Biochemist: This site mixes greasy side chains, charges and exposed backbone, so a binder has to cover the first without leaving the others short of partners. The target is the CRISPR type III-B protein Cmr5 from Desulfovibrionaceae: MLRSQQYSDLVFKEVERLLGRADFSHKRYKSLCRRAGGIFRTVGLIQFMAFIEAKADDDNNDHYKALGEQLRRELHELSLVEDFERDAFLRIVRTSQLPEYMHISRSVLELLQWHKRISEVMIVGEADDHDEGE

Our helical minibinder starts as: QEEEEEEEFFEEFDEEEKAPFVQFLLQISPEQLRRVAQKAAKAVGLPPEEVKEYYAEIKKRINKYADKFFNQ

Co-folded model of the target and the binder:
């Protein structure tokens, strides 16, 4: 199985599950997915995950919470992290050795590209950028 | 306006990324697409007839990206 097929399958399942949420702004999630890869390339794995999880603590930022949870589950499913609970995951990333860190980092970037691609196709309507000027 | 955004999105792909994306899109079964549309419609409270519209819009996007890829 090609790596792109494995990643696209994981991300498709996550986005499909997210679409079933009634109290959730799919358009804000789509906007976040458009920007997430650029943020990641700018700040790197540790800072990116810390940023996403810090944003997820705000009650108005369910789309950040969703993306953070999706990435943690995807990395766990790929066997790159042994635990996807938020605090355990952040500890794993912070304490990883360089080869493991770089492997996780490359995988997150590839997963983010698929989140962007799949959200663009599956989420009908315009992306909502209103809260992203922060 | 939405069609312009979709064209800009696809044109931003590196050429090596287009084939895996189109391959993924073409592998999605009609049953999977119906399930996606049904979940999205239920989540926002859309009546059953609007599920067909949601499904049709996704299908239209898939066909558009496939056409752009194969006609390049």
């Amino acid at each position: 199985m090609l790596r792109s097929q494995q990643y696209s399958d994981l991300v498709f399942k996550e986005v499909e599950r997210l679409l079933g949420r009634a109290d959730f702004s799919h358009k804000r999630y789509k906007s976040l997915c458009r920007r997430a890869g650029g943020i990641f390339r700018t700040v790197g794995l540790i800072q990116f995950m810390a940023f996403i999880e810090a944003k997820a603590d705000d009650d108005n930022n369910d789309h950040y919470k969703a993306l953070g949870e999706q990435l943690r589950r995807e990395l766990h499913e790929l066997s790159l992290v042994e635990d996807f609970e938020r605090d355990a995951f952040l500890r794993i990333v912070r304490t990883s050795q360089l080869p493991e860190y770089m492997h996780i980092s490359r995988s997150v970037l590839e997963l983010l590209q698929w989140h962007k691609r799949i959200s663009e196709v599956m989420i009908v309507g315009e992306a909502d950028d209103h809260d992203e000027g922060e | 306006q939405e069609e312009e955004e979709e064209e800009e999105f696809f044109e931003e792909f590196d050429e090596e990324e287009k084939a895996p994306f189109v391959q993924f899109l073409l592998q999605i079964s009609p049953e999977q697409l119906r399930r996606v549309a049904q979940k999205a419609a239920k989540a926002v409270g859309l009546p059953p007839e609007e599920v067909k519209e949601y499904y049709a819009e996704i299908k239209k996007r898939i066909n558009k990206y496939a056409d752009k890829f194969f006609n390049q």

Structural biologist: The structures are all computed, and each effect is judged from a model's assessment of the interface, with nothing measured at the bench.

Biochemist: What does A43S in binder helix 2 do, together with Y54F in helix 3?

Structural biologist: The variant is a poorer predicted binder. A43 rests against target G20 and A22, whereas serine only skims that area. F54 still meets target V124 but lacks the hydroxyl that bonds to the backbone of target M122 and V124. That loss may matter, though this pair cannot separate the causes.

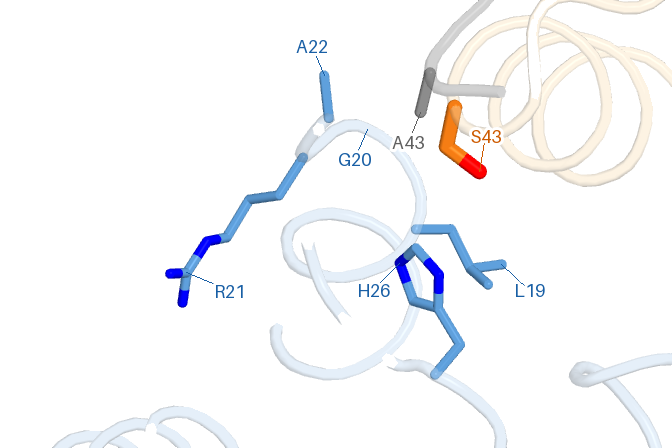
A43S near target L19, G20, R21, A22 and H26, with the old side chain gray, the new one orange and the target's residues blue. The close-ups each come from a single predicted structure, whose polar contacts are dashed; the text goes by what most predictions agree on, which may be fewer bonds.

Biochemist: And P20V, in helix 1?

Structural biologist: The predicted effect is neutral. Proline grazes target S4 and W114, and valine sits more firmly on W114. Elsewhere, binder E17 loses its salt bridge to target R117 and binder R61 a backbone hydrogen bond, perhaps cancelling any gain. P20 stays.

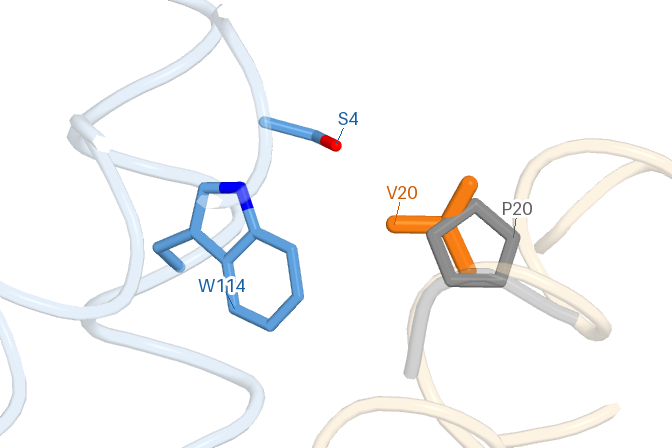
P20V with target S4 and W114.

Biochemist: How about Y65S, in helix 3?

Structural biologist: It is a far poorer predicted binder. Tyrosine lies against target V121, which little serine probably cannot cover. The model no longer places the binder reliably, so the new contacts are unknown.

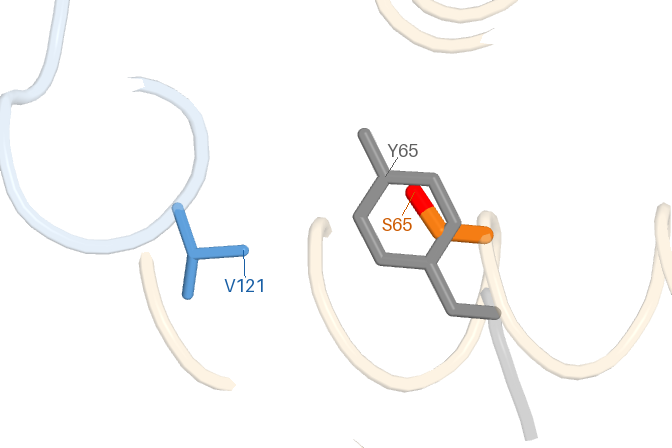
Y65S with target V121.

Biochemist: What about L25A, in helix 1?

Structural biologist: The predicted effect is strongly negative, and the docking becomes uncertain. Leucine also contacts target V121, and trimming it to a methyl plausibly leaves a hydrophobic gap.

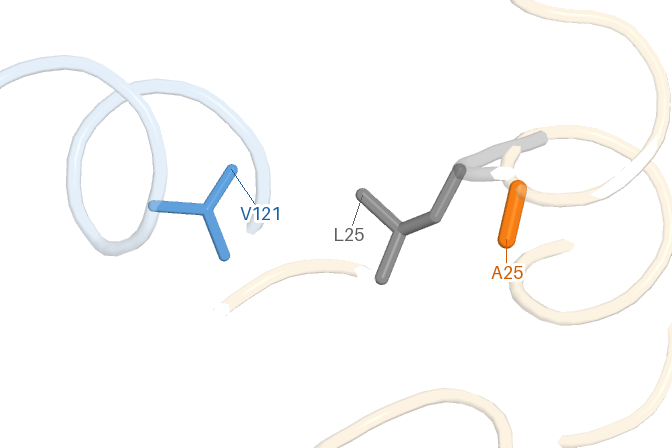
L25A with target V121.

Biochemist: Suppose F9Y in helix 1 comes with V36F in helix 2?

Structural biologist: That gives a poorer predicted binder. Binder residue 9 keeps target K116 and E120 but loses R117. F36 extends valine's contacts with target F12 and E16 to V15, L19 and M122, while binder Q32 and A43 lose touch with target F12 and G20, respectively. The ring may crowd its neighbours, but either mutation could be responsible.

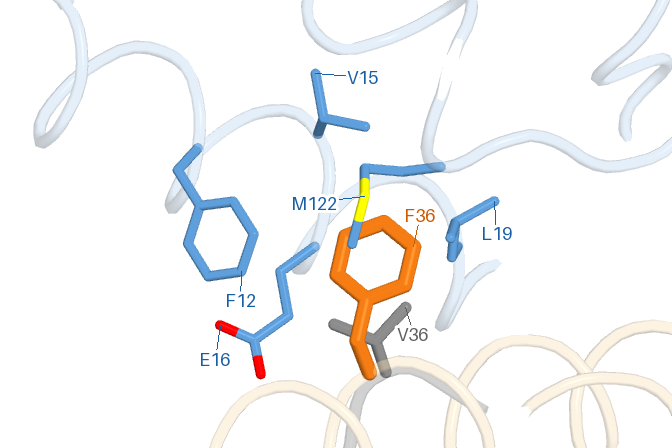
V36F with target F12, V15, E16, L19 and M122.

Biochemist: And A43S alone?

Structural biologist: Here the predicted effect is positive, and this becomes the parent sequence. Alanine offers only nonpolar contact, while serine hydrogen-bonds to target H26 and the backbone of target L19. A small hydroxyl seems to suit this polar edge, which also points to Y54F as the liability in the earlier pair.

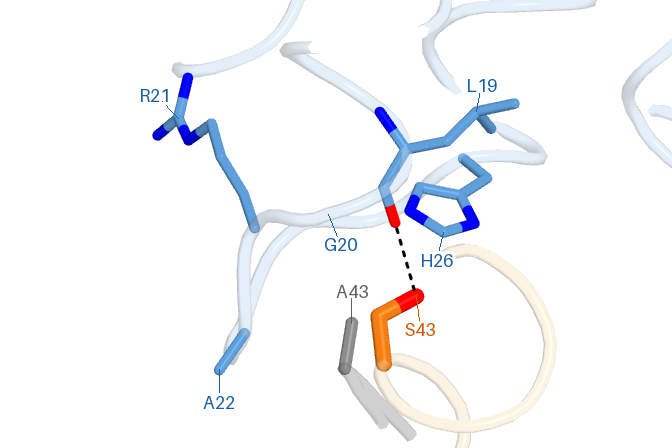
A43S with target L19, G20, R21, A22 and H26.

Biochemist: What follows from A40T, a turn away in helix 2?

Structural biologist: A poorer predicted binder. Alanine nestles against target L19, but threonine only brushes L19 and H26, and binder R61 loses its hydrogen bond to target V121. The branched side chain may fit the space badly.

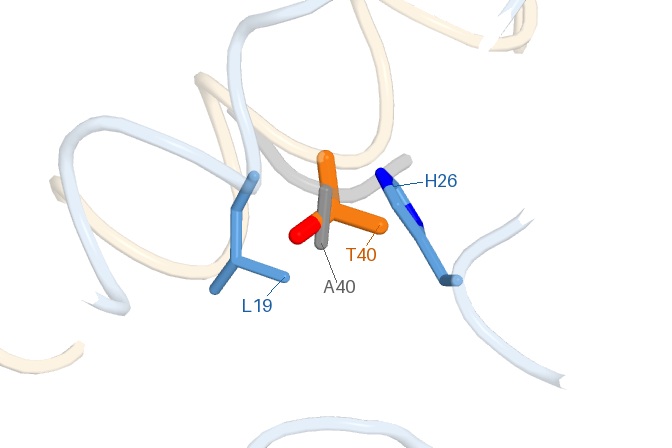
A40T with target L19 and H26.

Biochemist: Take E12S in helix 1 with R61K in helix 3.

Structural biologist: Their predicted effect is negative. Serine gives up glutamate's salt bridge to target K116. R61, despite the positive target K30 nearby, hydrogen-bonds to the backbone of target E120, V121 and I123. Of those bonds, lysine retains only the one to E120. Arginine's broad guanidinium probably spans these carbonyls better, though both mutations remove interactions.

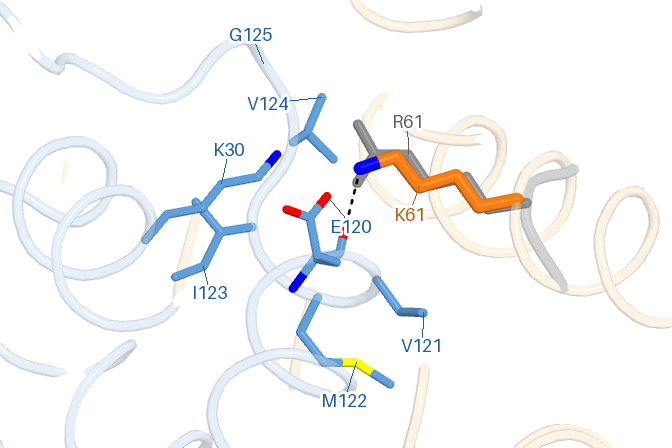
R61K with target K30 and residues E120 through G125.

Biochemist: And R61I by itself?

Structural biologist: This is a much poorer predicted binder, with no dependable placement. Isoleucine removes the like charge near target K30, but its side chain cannot donate hydrogen bonds. Satisfying the target backbone seems to matter more than avoiding that repulsion.

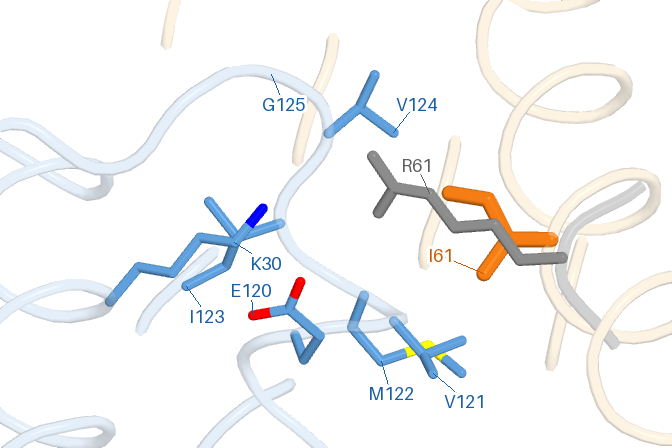
R61I with target K30 and residues E120 through G125.

Biochemist: What does E57D do, also in helix 3?

Structural biologist: Its predicted effect is negative. Both acids touch target V124, but binder R61 loses its bond to the target I123 backbone. Perhaps the longer glutamate helps position the arginine.

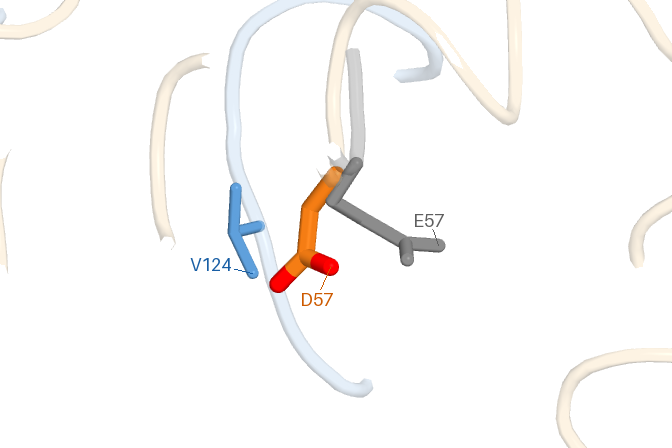
E57D with target V124.

Biochemist: How do E5L and F21L fare, both in helix 1?

Structural biologist: They make a far poorer predicted binder. In the parent sequence, E5 pairs with target R34, and F21 lies across target R117 and V121. Leucines supply neither the charge nor the flat ring, but the modelled complex is too uncertain to show which loss matters.

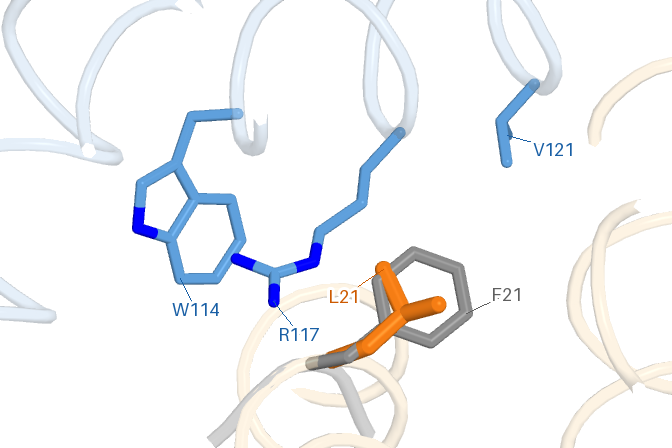
F21L with target W114, R117 and V121.

Biochemist: Next is E17Q in helix 1, with V44Q in helix 2.

Structural biologist: The variant is a better predicted binder, so both enter the parent sequence. Q17 trades a salt bridge with target R117 for a hydrogen bond. Q44 reaches target H26, which valine hardly meets, although binder S43 loses its bond to that histidine. Binder P20 also settles against target W114. Glutamine's reach and versatile amide may help, but neither mutation can take sole credit.

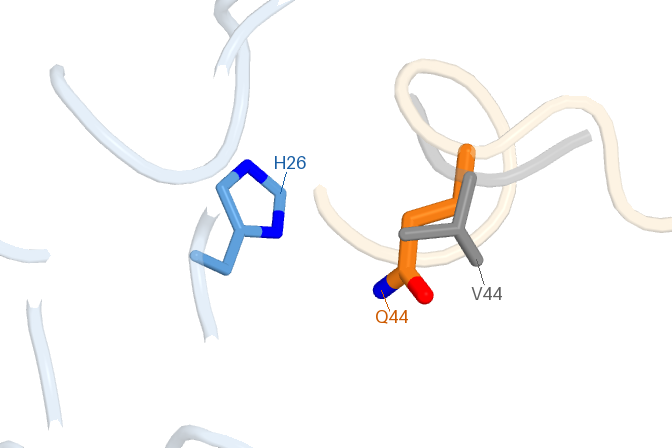
V44Q with target H26.

Biochemist: What about E5P with L25M, in helix 1?

Structural biologist: The predicted effect is negative. Proline loses E5's faint contact with target R34 and could disturb the helix. Methionine still meets target V121, as binder I62 now does, but binder R61 leaves V121 and Q44 leaves target H26. Either mutation might cause that rearrangement.

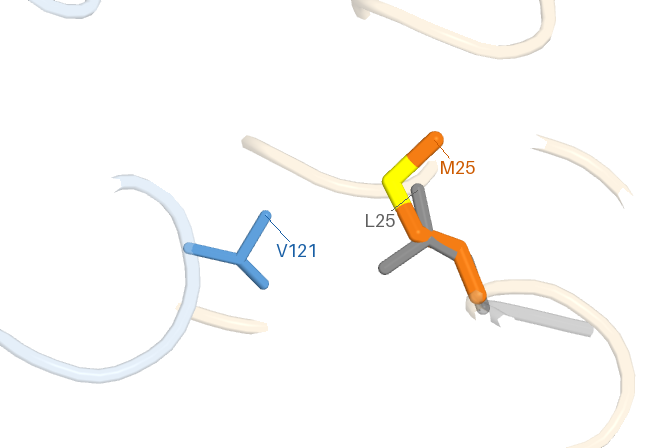
L25M with target V121.

Biochemist: And F24Y with L25I, in the same helix?

Structural biologist: Together they give a much poorer predicted binder. F24 lies among target S8, F12, W114 and I118, and tyrosine loses F12. I25 scarcely reaches target V121, and new hydrophobic contacts elsewhere do not compensate. A hydroxyl in a greasy patch and a differently branched side chain are both plausible causes.

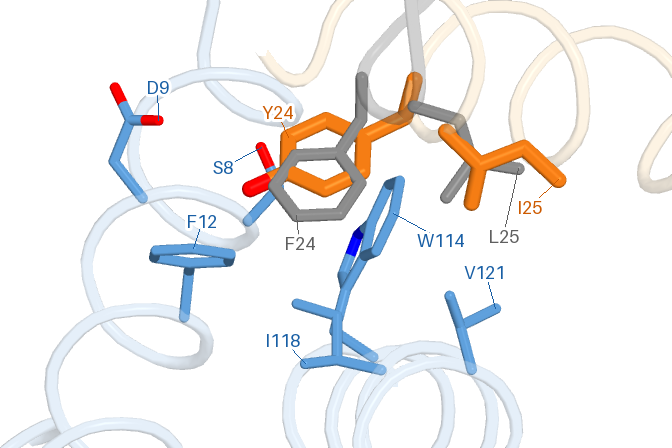
F24Y and L25I with target S8, D9, F12, W114, I118 and V121.

Biochemist: What happens with K39R in helix 2 and R61M in helix 3?

Structural biologist: The predicted effect is strongly negative. R39 preserves lysine's salt bridge to target E16. M61 still touches target V121 but forms none of arginine's backbone bonds. Given the isoleucine result, I suspect R61M, although it is not isolated here.

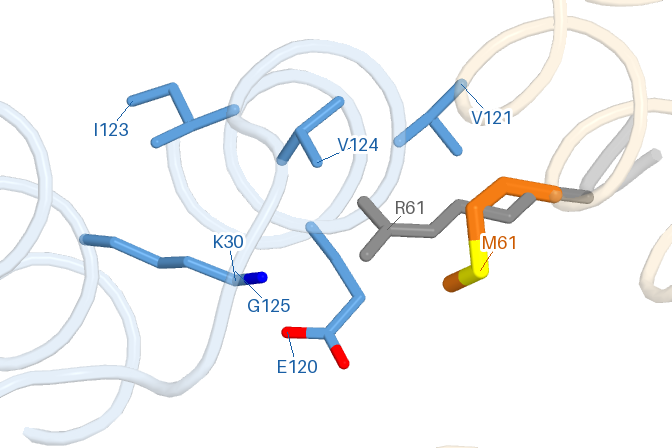
R61M with target K30, E120, V121, I123, V124 and G125.

Biochemist: How about E2R and F13K, in helix 1?

Structural biologist: That is a better predicted binder and becomes the parent sequence. Binder residue 2 has no lasting target contact either way. F13 leans on target R117, whereas K13 meets target L109. Binder F9 leaves target K116, R117 and E120, binder F10 finds target R41 and L109, and the backbone of binder D14 bonds to target R117. This stretch seems to reseat itself, though which mutation drives that is unclear.

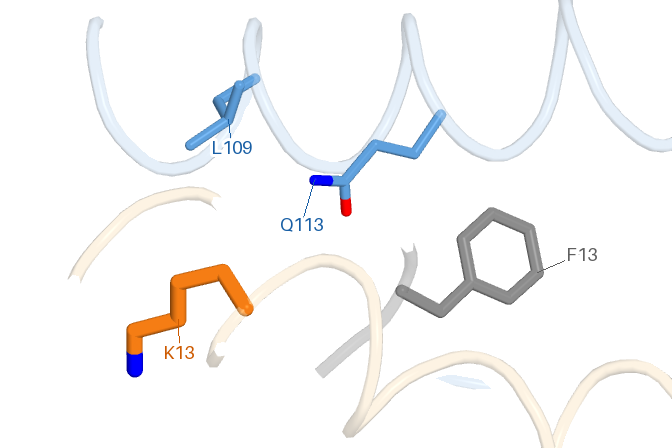
F13K with target L109 and Q113, the old binder laid onto the new pose.

Biochemist: And S43F, in helix 2?

Structural biologist: Its predicted effect is strongly negative. Phenylalanine keeps contact with target G20 and R21 and adds A22, but loses serine's bond to the target L19 backbone. Binder K13 also ends up near the like-charged target R3. A bulky nonpolar ring apparently suits this edge badly.

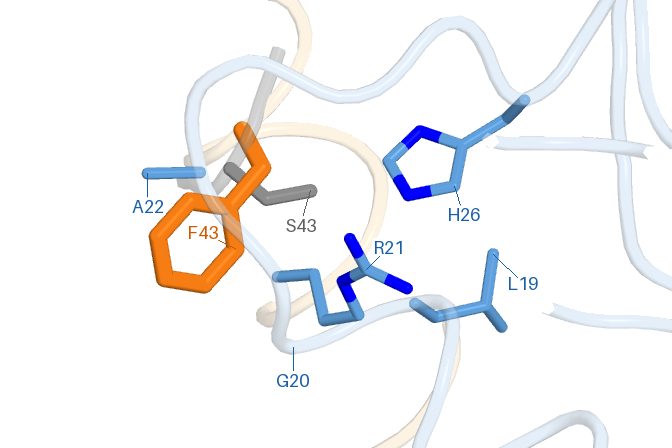
S43F with target L19, G20, R21, A22 and H26.

Biochemist: Which design comes out best overall?

Structural biologist: The one carrying E2R, F13K, E17Q, A43S and V44Q is a far better predicted binder than the start, with a confidently modelled interface: QREEEEEEFFEEKDEEQKAPFVQFLLQISPEQLRRVAQKAAKSQGLPPEEVKEYYAEIKKRINKYADKFFNQ

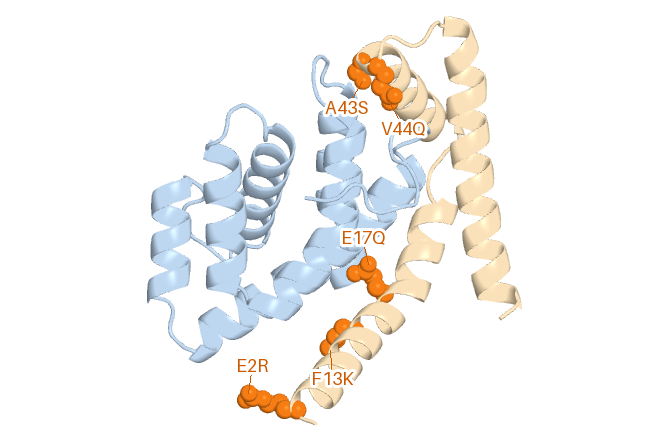
The whole final complex, with the target pale blue, the binder pale orange and the side chains that differ from the start as orange spheres.

Biochemist: So what does this target want from a binder?

Structural biologist: The predictions favor hydrophobic cover for target F12, W114, I118 and V121, supplied by binder F21, F24 and L25. They favor keeping Y65 too, although it is not among the final model's contacts. The target backbone from E120 to V124 calls for hydrogen-bond donors, namely binder R61 and Y54, with E57 alongside.

Near target L19, they favor small binder residues, alanine at 40 and serine at 43. Binder R35 and K39 pair with target E16, while D14 and Q17 engage target R117, though those roles are not tested individually. Avoid shrinking the side chains around target V121, removing the donors to its neighbouring backbone, or adding bulk beside target L19.